Scientist: The target is the quinol monooxygenase YgiN from Microbacterium sp. SLBN-154: MGEIHLAGELECATEEEAQVVRLLLPEHLRLTRAEVGCVSFEVVATDNPRIWSVEERFADQAVFESHQRRVASSEWGRATAGITRRYSVTGLAG

The starting binder is a nanobody, numbered sequentially along its chain: EVQLVESGGGLVQAGGSLGLSCSASGLISSIFYMGWYRQAPGKQREFVARIYIDGTMMYADTVKGRFTISRDNAKNTVYLQMNSLKPEDTAVYYCSSEDLDGNDYWGQGTLVTVSS

Predicted starting complex, target first:
């Protein structure tokens, strides 16, 4: 079991999607950073107003998957489910 | 009971392409992720690709850029498109899923052989 590192981009197709991200991101960041085992969690606007750079680190796979389960049922998760995520991850074992 | 059924395995030459599919039957509204693992003879099973309920797609470094995972939610089916295949990709490919309660499900596996 090792640290999970996820990196990539959240790519909004429309301004409406981007506004949802701007509205809900602060609470999503606060909740995620408060999770036990969240090492770092950064979602940062890029020069393109519809694209955010994403970099996440979690202590292990169990922690990462607990995070994913919380997100799946959260306001952030439901409202942003249709937004394209172009991520890669290292440290997943199974 | 959830059952996972893989298809699409076979023999292909290096540089070629092959598509795998995996269908889940049973209680499907509880799926947290579906994905693929592989095991070559004499080696440990290794992660290949995974798609989570929120659409997040993840790849092992060894396949990133060559393999693409996708899904059809209406059919509870996950696909693995494998391009630029190498002899090192030869393995039994297993479909894997976890439900929201944490139960793991595995298919029986489908053999992919990449000849040089």
């Amino acid at each position: 079991m090792g640290e999970i590192h996820l990196a990539g981009e959240l790519e909004c197709a429309t301004e409406e999607e981007a506004q949802v991200v701007r509205l809900l991101l602060p609470e999503h960041l606060r909740l995620t950073r408060a999770e036990v085992g969240c090492v770092s969690f950064e979602v940062v606007a890029t020069d393109n107003p519809r694209i955010w750079s994403v970099e996440e680190r979690f202590a292990d796979q169990a922690v990462f998957e607990s995070h994913q389960r919380r997100v799946a049922s959260s306001e952030w998760g439901r409202a942003t489910a249709g937004i394209t995520r172009r991520y890669s991850v290292t440290g997943l074992a199974g | 009971e959830v059952q996972l059924v893989e298809s699409g395995g076979g023999l292909v030459q290096a540089g070629g392409s092959l598509g795998l599919s995996c269908s889940a039957s049973g209680l499907i509204s509880s799926i947290f992720y579906m994905g693929w693992y592989r095991q070559a003879p004499g080696k440990q099973r290794e992660f290949v690709a995974r798609i989570y309920i929120d659409g997040t797609m993840m790849y092992a470094d060894t396949v990133k850029g060559r393999f693409t995972i996708s899904r059809d939610n209406a059919k509870n089916t996950v696909y693995l498109q494998m391009n630029s295949l190498k002899p090192e990709d030869t393995a039994v490919y297993y479909c894997s899923s976890e439900d929201l309660d944490g139960n793991d499900y595995w298919g029986q596996g489908t053999l992919v052989t990449v000849s040089s």

Where do they meet?

Colleague: All structures and binding effects here are computed, not measured. The target offers a helical face carrying Phe64, Glu65, Gln68 and Arg69, neighbouring strands with Leu6, Tyr87 and Val89, and a tail from Leu92 to Gly94. The nanobody's CDR2 lies across helix and strands, CDR1 and CDR3 reach Arg69, and the framework meets the tail.

Scientist: Take the nanobody mutations Met58→Leu in CDR2 with Glu98→Arg, Asp99→Thr and Asp104→Ser in CDR3. Are they favourable or unfavourable for binding?

Colleague: Unfavourable, by prediction, and the mutant cannot be placed reliably. Met58 originally rests against the target's Leu6, Phe64 and Val89. The binder's Glu98 sits near target Glu65 but forms a salt bridge with Arg69, which Asp99 also holds through its backbone; Asp104 has no lasting contact. Arginine at 98 could turn that attraction into repulsion, though no mutation is isolated.

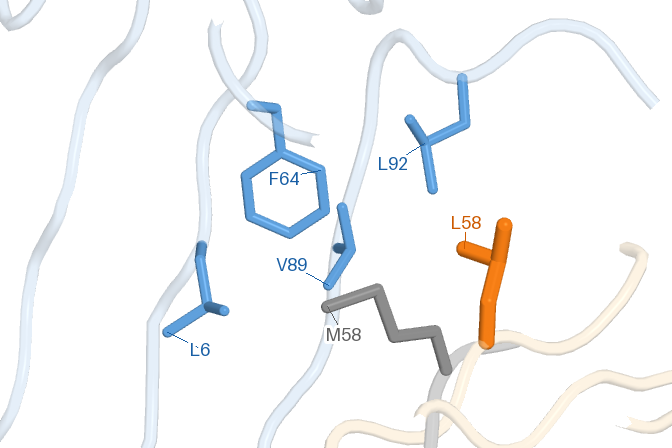
Met58→Leu beside target Leu6, Phe64, Val89 and Leu92, with the old side chain gray, the new one orange and target residues blue. Dashes in these pictures mark polar contacts in a single prediction; only those that persist from model to model count as bonds in the text.

Scientist: Do Arg50→Trp, Tyr52→Trp and Asp54→Asn in CDR2, with Gly102→Asp in CDR3, leave affinity intact?

Colleague: No, predicted affinity drops, and no dependable binding arrangement emerges. In the starting design, Arg50 pairs with target Glu65 and Tyr52 lies against Phe64 and Gln68, while Asp54 and Gly102 only graze the target. Two tryptophans may crowd the interface, but their effects cannot be separated from the rest.

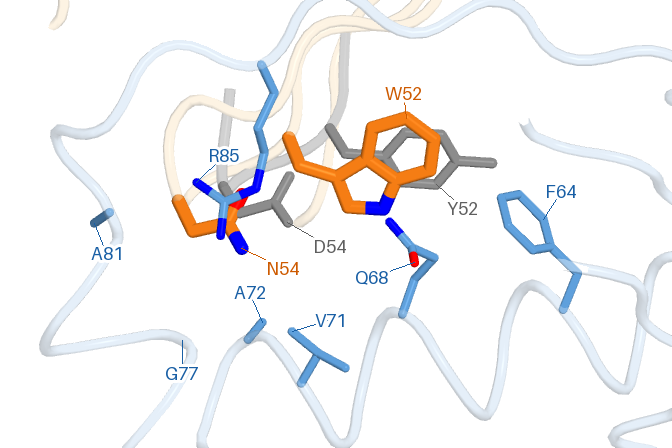
Asp54→Asn and Tyr52→Trp near target Phe64, Gln68, Val71 and Ala72.

Scientist: Is Asp54→Thr alone better, worse or a tie?

Colleague: Better in the prediction, so it becomes the incumbent. Aspartate only skims the target's Val71, Ala81 and Arg85. Threonine hydrogen-bonds to Gln68 and nestles against it, Val71 and Ala72, while the binder's Tyr52 gains contact with Glu65. A hydroxyl paired with a methyl group seems to suit this half-polar, half-greasy patch.

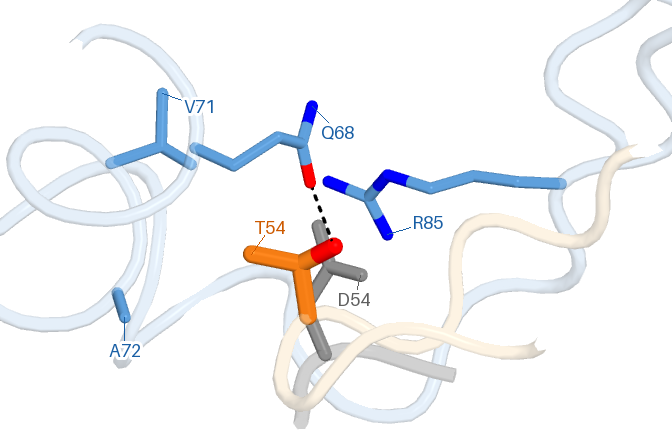
Asp54→Thr with target Gln68, Val71, Ala72 and Arg85.

Scientist: Would Tyr52→Ser help or hinder binding?

Colleague: It is predicted to hinder it greatly. The tyrosine lies along target Phe64, Glu65 and Gln68 and hydrogen-bonds to Glu65; with serine, the complex is too uncertain to read. Serine keeps a hydroxyl, but presumably lacks the reach and the ring surface.

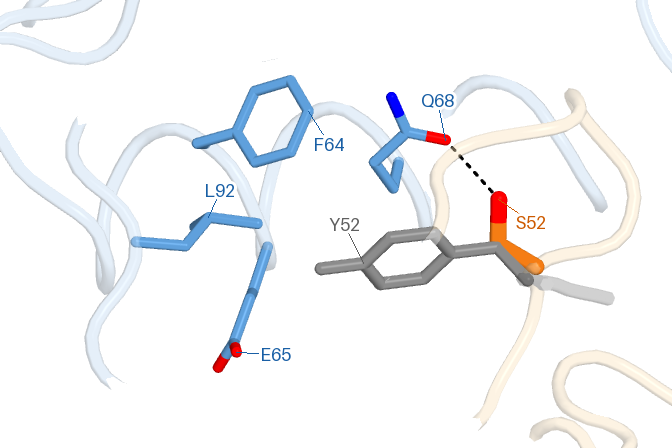
Tyr52→Ser with target Phe64, Glu65, Gln68 and Leu92.

Scientist: Does affinity survive Leu100→Ile in CDR3?

Colleague: Yes, predicted affinity is about the same, and the incumbent stays. Either isomer only brushes the target's Arg69 here. A backbone hydrogen bond appears between binder Tyr59 and target Tyr87, without an evident payoff.

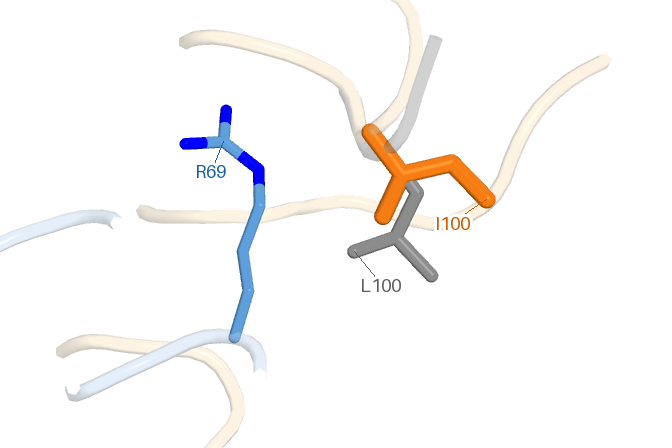
Leu100→Ile beside target Arg69.

Scientist: How would you tag Met58→Phe: better, worse or tie?

Colleague: A predicted tie, so methionine stays. The ring keeps target Val89 and exchanges Phe64 for Leu92. The binder's Arg50 gains Gly94, but Phe47 loses Leu92, Tyr52 loses Gln68 and Lys64 loses Ser88. The gains and losses appear to cancel.

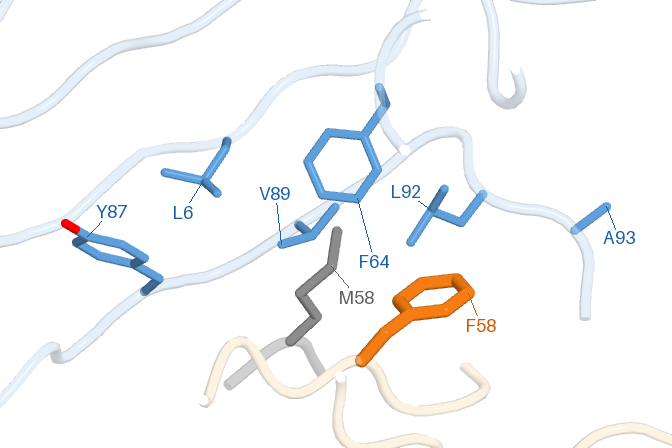
Met58→Phe among target Leu6, Phe64, Val89 and Leu92.

Scientist: Combine Met58→Phe and Leu100→Ile with Ser30→Asp and Phe32→Leu in CDR1. Favourable or unfavourable?

Colleague: Favourable, as computed, and all four enter the incumbent. The nanobody shifts on the target. Phe58 now meets Val89, Leu92 and Ala93, and Ile100 settles against Arg69 with a backbone hydrogen bond. Leu32 keeps the phenylalanine's contacts with Glu65, Gln68 and Arg69, while position 30 has no stable partner before or after. The binder's Phe47, Thr54 and Lys64 let go of Leu92, Ala72 and Ser88, respectively. The mutations at 58 and 100 each tied alone, so the gain may come from CDR1 or from the combination.

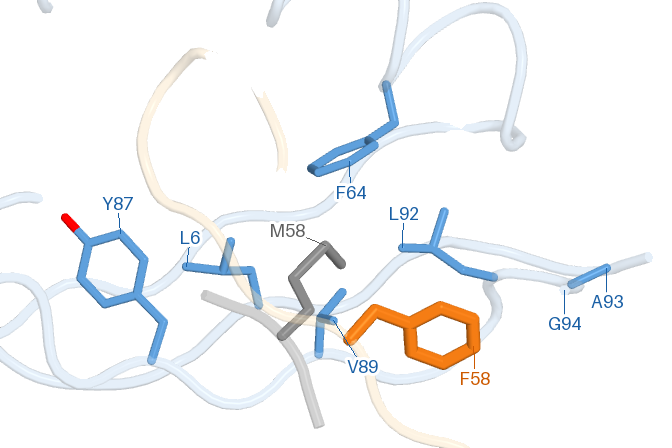
Met58→Phe with target Phe64, Val89, Leu92 and Ala93.

Scientist: Is affinity preserved with Tyr52→Trp by itself?

Colleague: No, predicted affinity falls steeply, and the mutant finds no convincing fit. Tyrosine sits among the target's Phe64, Glu65, Gln68 and Leu92, hydrogen-bonding to Glu65. Tryptophan is bulkier and lacks the hydroxyl, so being aromatic is apparently not enough.

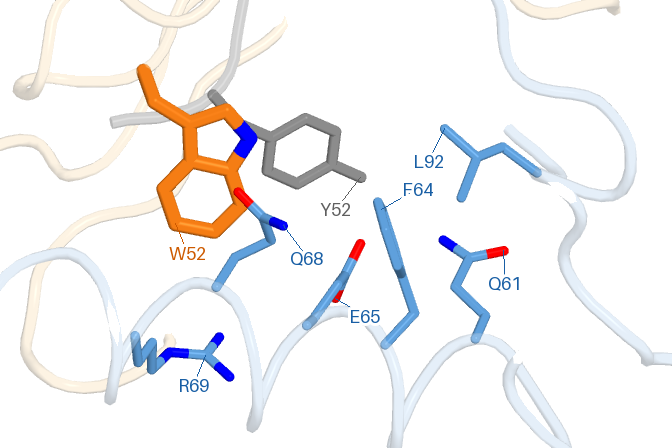
Tyr52→Trp with target Phe64, Glu65, Gln68 and Leu92.

Scientist: Better, worse or tie for Thr56→Val in CDR2?

Colleague: Better by prediction, and valine is carried forward. Threonine touches target Leu6, whereas valine also engages Phe64 and Val89. The two have nearly the same shape, so replacing a hydroxyl with a methyl probably makes a better match for this hydrophobic cluster.

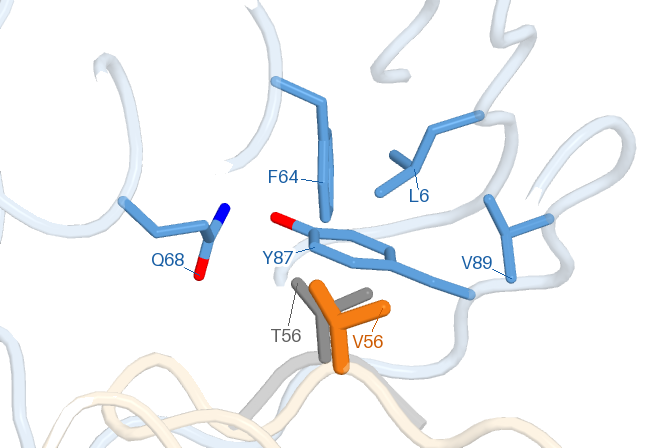
Thr56→Val against target Leu6, Phe64 and Val89.

Scientist: And is Val56→Met good or bad for binding?

Colleague: The prediction is strongly unfavourable. Methionine keeps target Leu6 and Phe64 but trades Val89 for Tyr87, and the binder's Phe58 picks up Val89 while losing Ala93. Those exchanges hardly explain so large a drop. The spot may prefer a compact, branched side chain to a long, flexible one.

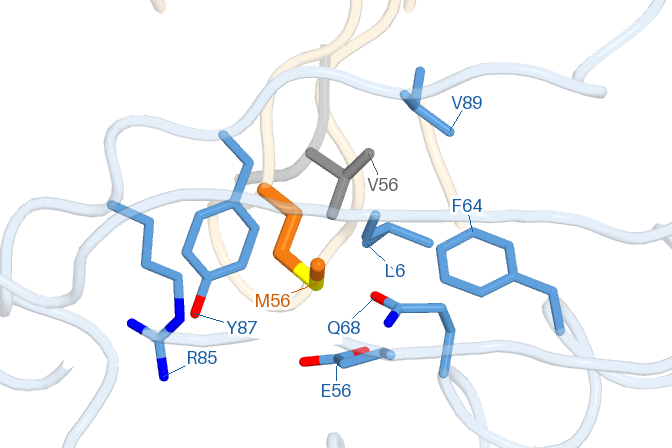
Val56→Met with target Leu6, Phe64, Tyr87 and Val89.

Scientist: Do Arg50→Lys, Tyr52→Leu, Val56→Ile and Ile100→Leu together maintain affinity?

Colleague: No, computed affinity drops sharply, leaving no trustworthy complex to inspect. In the incumbent, Arg50 hydrogen-bonds to the target's Ala93 backbone, Tyr52 bonds to Glu65, Val56 sits in the hydrophobic cluster and Ile100 holds Arg69. Losing the tyrosine is a plausible cause, given its other replacements, but any of the four could contribute.

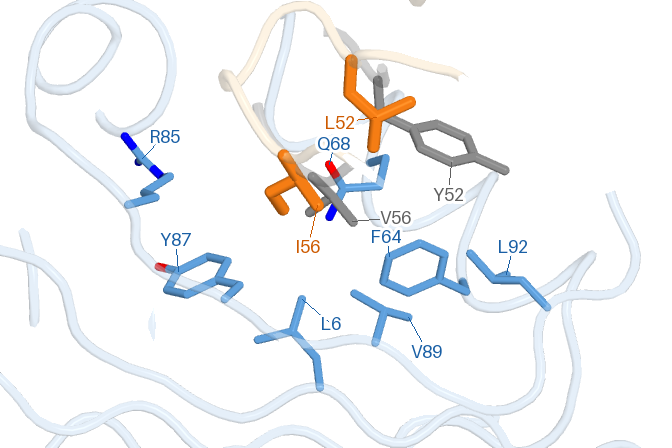
Val56→Ile and Tyr52→Leu near target Leu6, Phe64, Gln68 and Val89.

Scientist: How does Tyr52→Ser rate against the present incumbent?

Colleague: Far worse in the prediction, again without a credible placement. The tyrosine still supplies its hydrogen bond to target Glu65 and its contacts with Phe64 and Gln68. The improvements elsewhere do not seem to cover for its loss.

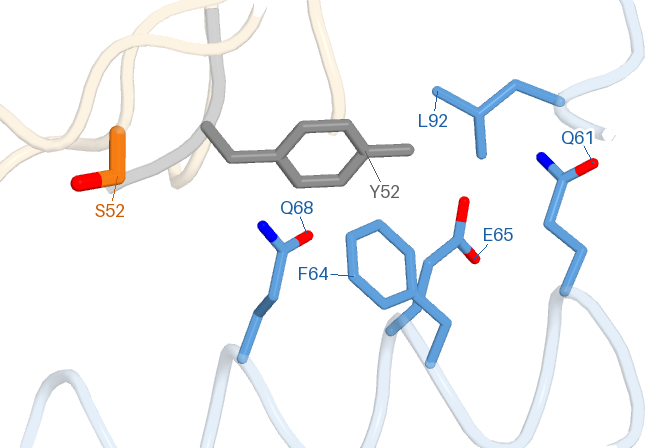
Tyr52→Ser with target Gln61, Phe64, Glu65 and Gln68.

Scientist: Is Arg50→Asn alone favourable or unfavourable?

Colleague: Predicted to be unfavourable. Arginine reaches the target's tail, hydrogen-bonding to the Ala93 backbone and leaning on Gly94. Asparagine makes no persistent contact. It can donate hydrogen bonds too, but is probably too short to span the gap.

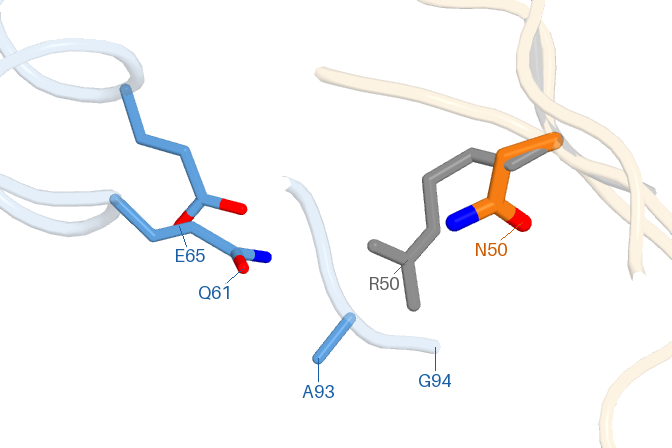
Arg50→Asn with target Glu65, Ala93 and Gly94.

Scientist: Does Ile53→Leu in CDR2 leave affinity intact?

Colleague: No, modelled affinity drops. Both isomers touch target Ala72. Elsewhere, the binder's Val56 loses Phe64, although Tyr37 gains Gly94 and Phe58 gains Val89. Moving the branch point might unsettle the loop, but the contacts give no clear explanation.

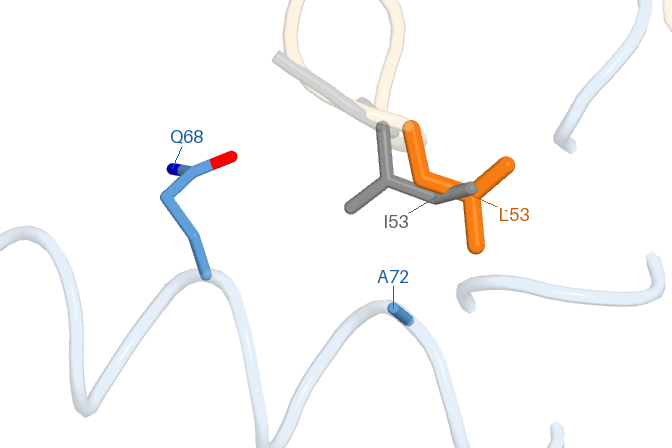
Ile53→Leu beside target Gln68 and Ala72.

Scientist: What tag does the reversal Thr54→Asp get?

Colleague: Worse, as predicted. Aspartate retains the contact and hydrogen bond with target Gln68 but loses Val71. New contacts from binder Tyr37, Tyr52 and Phe58 to Gly94, Leu92 and Val89, respectively, do not make up the difference. That suggests threonine's advantage lies in its nonpolar contact or its lack of charge, beyond the hydrogen bond.

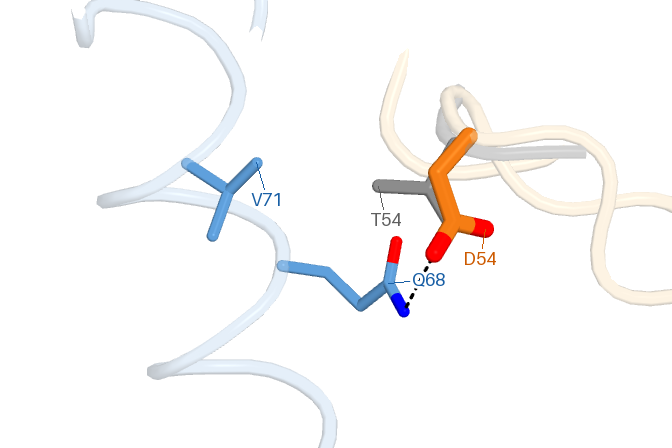
Thr54→Asp with target Gln68 and Val71.

Scientist: Does Tyr52→Asn count for or against binding?

Colleague: Heavily against, in the prediction, and the mutant's position on the target is unresolved. An amide could in principle bond to target Glu65, but it probably cannot do so while covering Phe64 and Gln68 as tyrosine does.

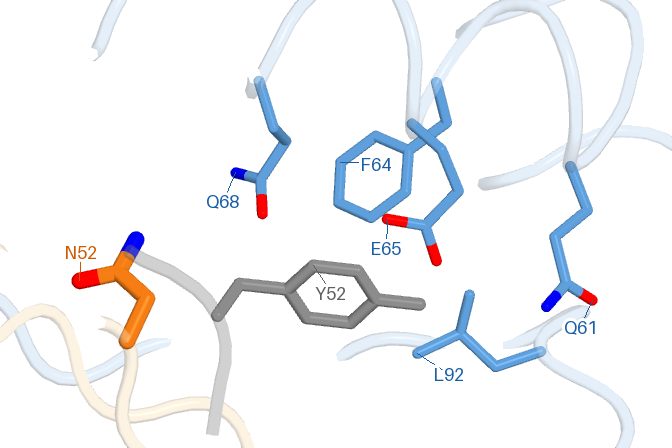
Tyr52→Asn with target Phe64, Glu65, Gln68 and Leu92.

Scientist: Which design comes out on top overall?

Colleague: The incumbent carrying Ser30→Asp, Phe32→Leu, Asp54→Thr, Thr56→Val, Met58→Phe and Leu100→Ile. It is predicted to bind far better than the start, with moderate confidence in the modelled interface. Its sequence is: EVQLVESGGGLVQAGGSLGLSCSASGLISDILYMGWYRQAPGKQREFVARIYITGVMFYADTVKGRFTISRDNAKNTVYLQMNSLKPEDTAVYYCSSEDIDGNDYWGQGTLVTVSS

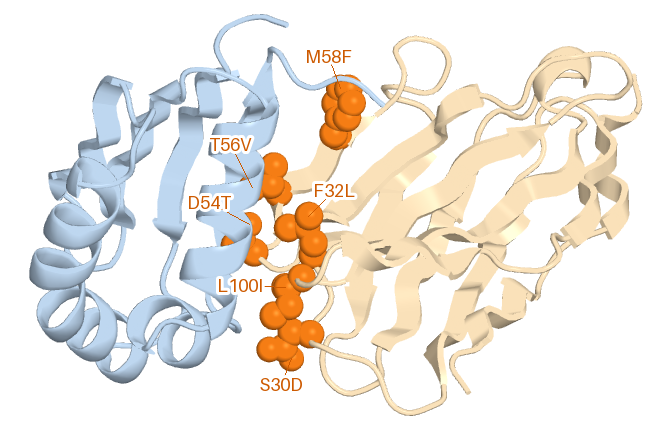
The whole final complex, with the target pale blue, the binder pale orange and side chains that differ from the start as orange spheres.

Scientist: So what does this target want from a binder?

Colleague: The predictions favour an interface centred on CDR2. Binder position 52 wants tyrosine, with a ring against the target's Phe64 and Gln68 and a hydrogen bond to Glu65. Position 54 favours small, uncharged threonine, serving both Gln68 and Val71, and position 56 compact, nonpolar valine against Leu6, Phe64 and Val89. Isoleucine at 53 covers Ala72, and the long arginine at 50 reaches the tail's backbone.

Around that core, the binder's Phe58 meets target Leu92 and Ala93, while Leu32, Ile100 and the acidic Glu98 gather around Arg69, though none has a demonstrated benefit alone. The predictions argue against serine, asparagine or tryptophan at 52, asparagine at 50, leucine at 53, aspartate at 54 and methionine at 56. Size and shape appear to matter here as much as chemical class.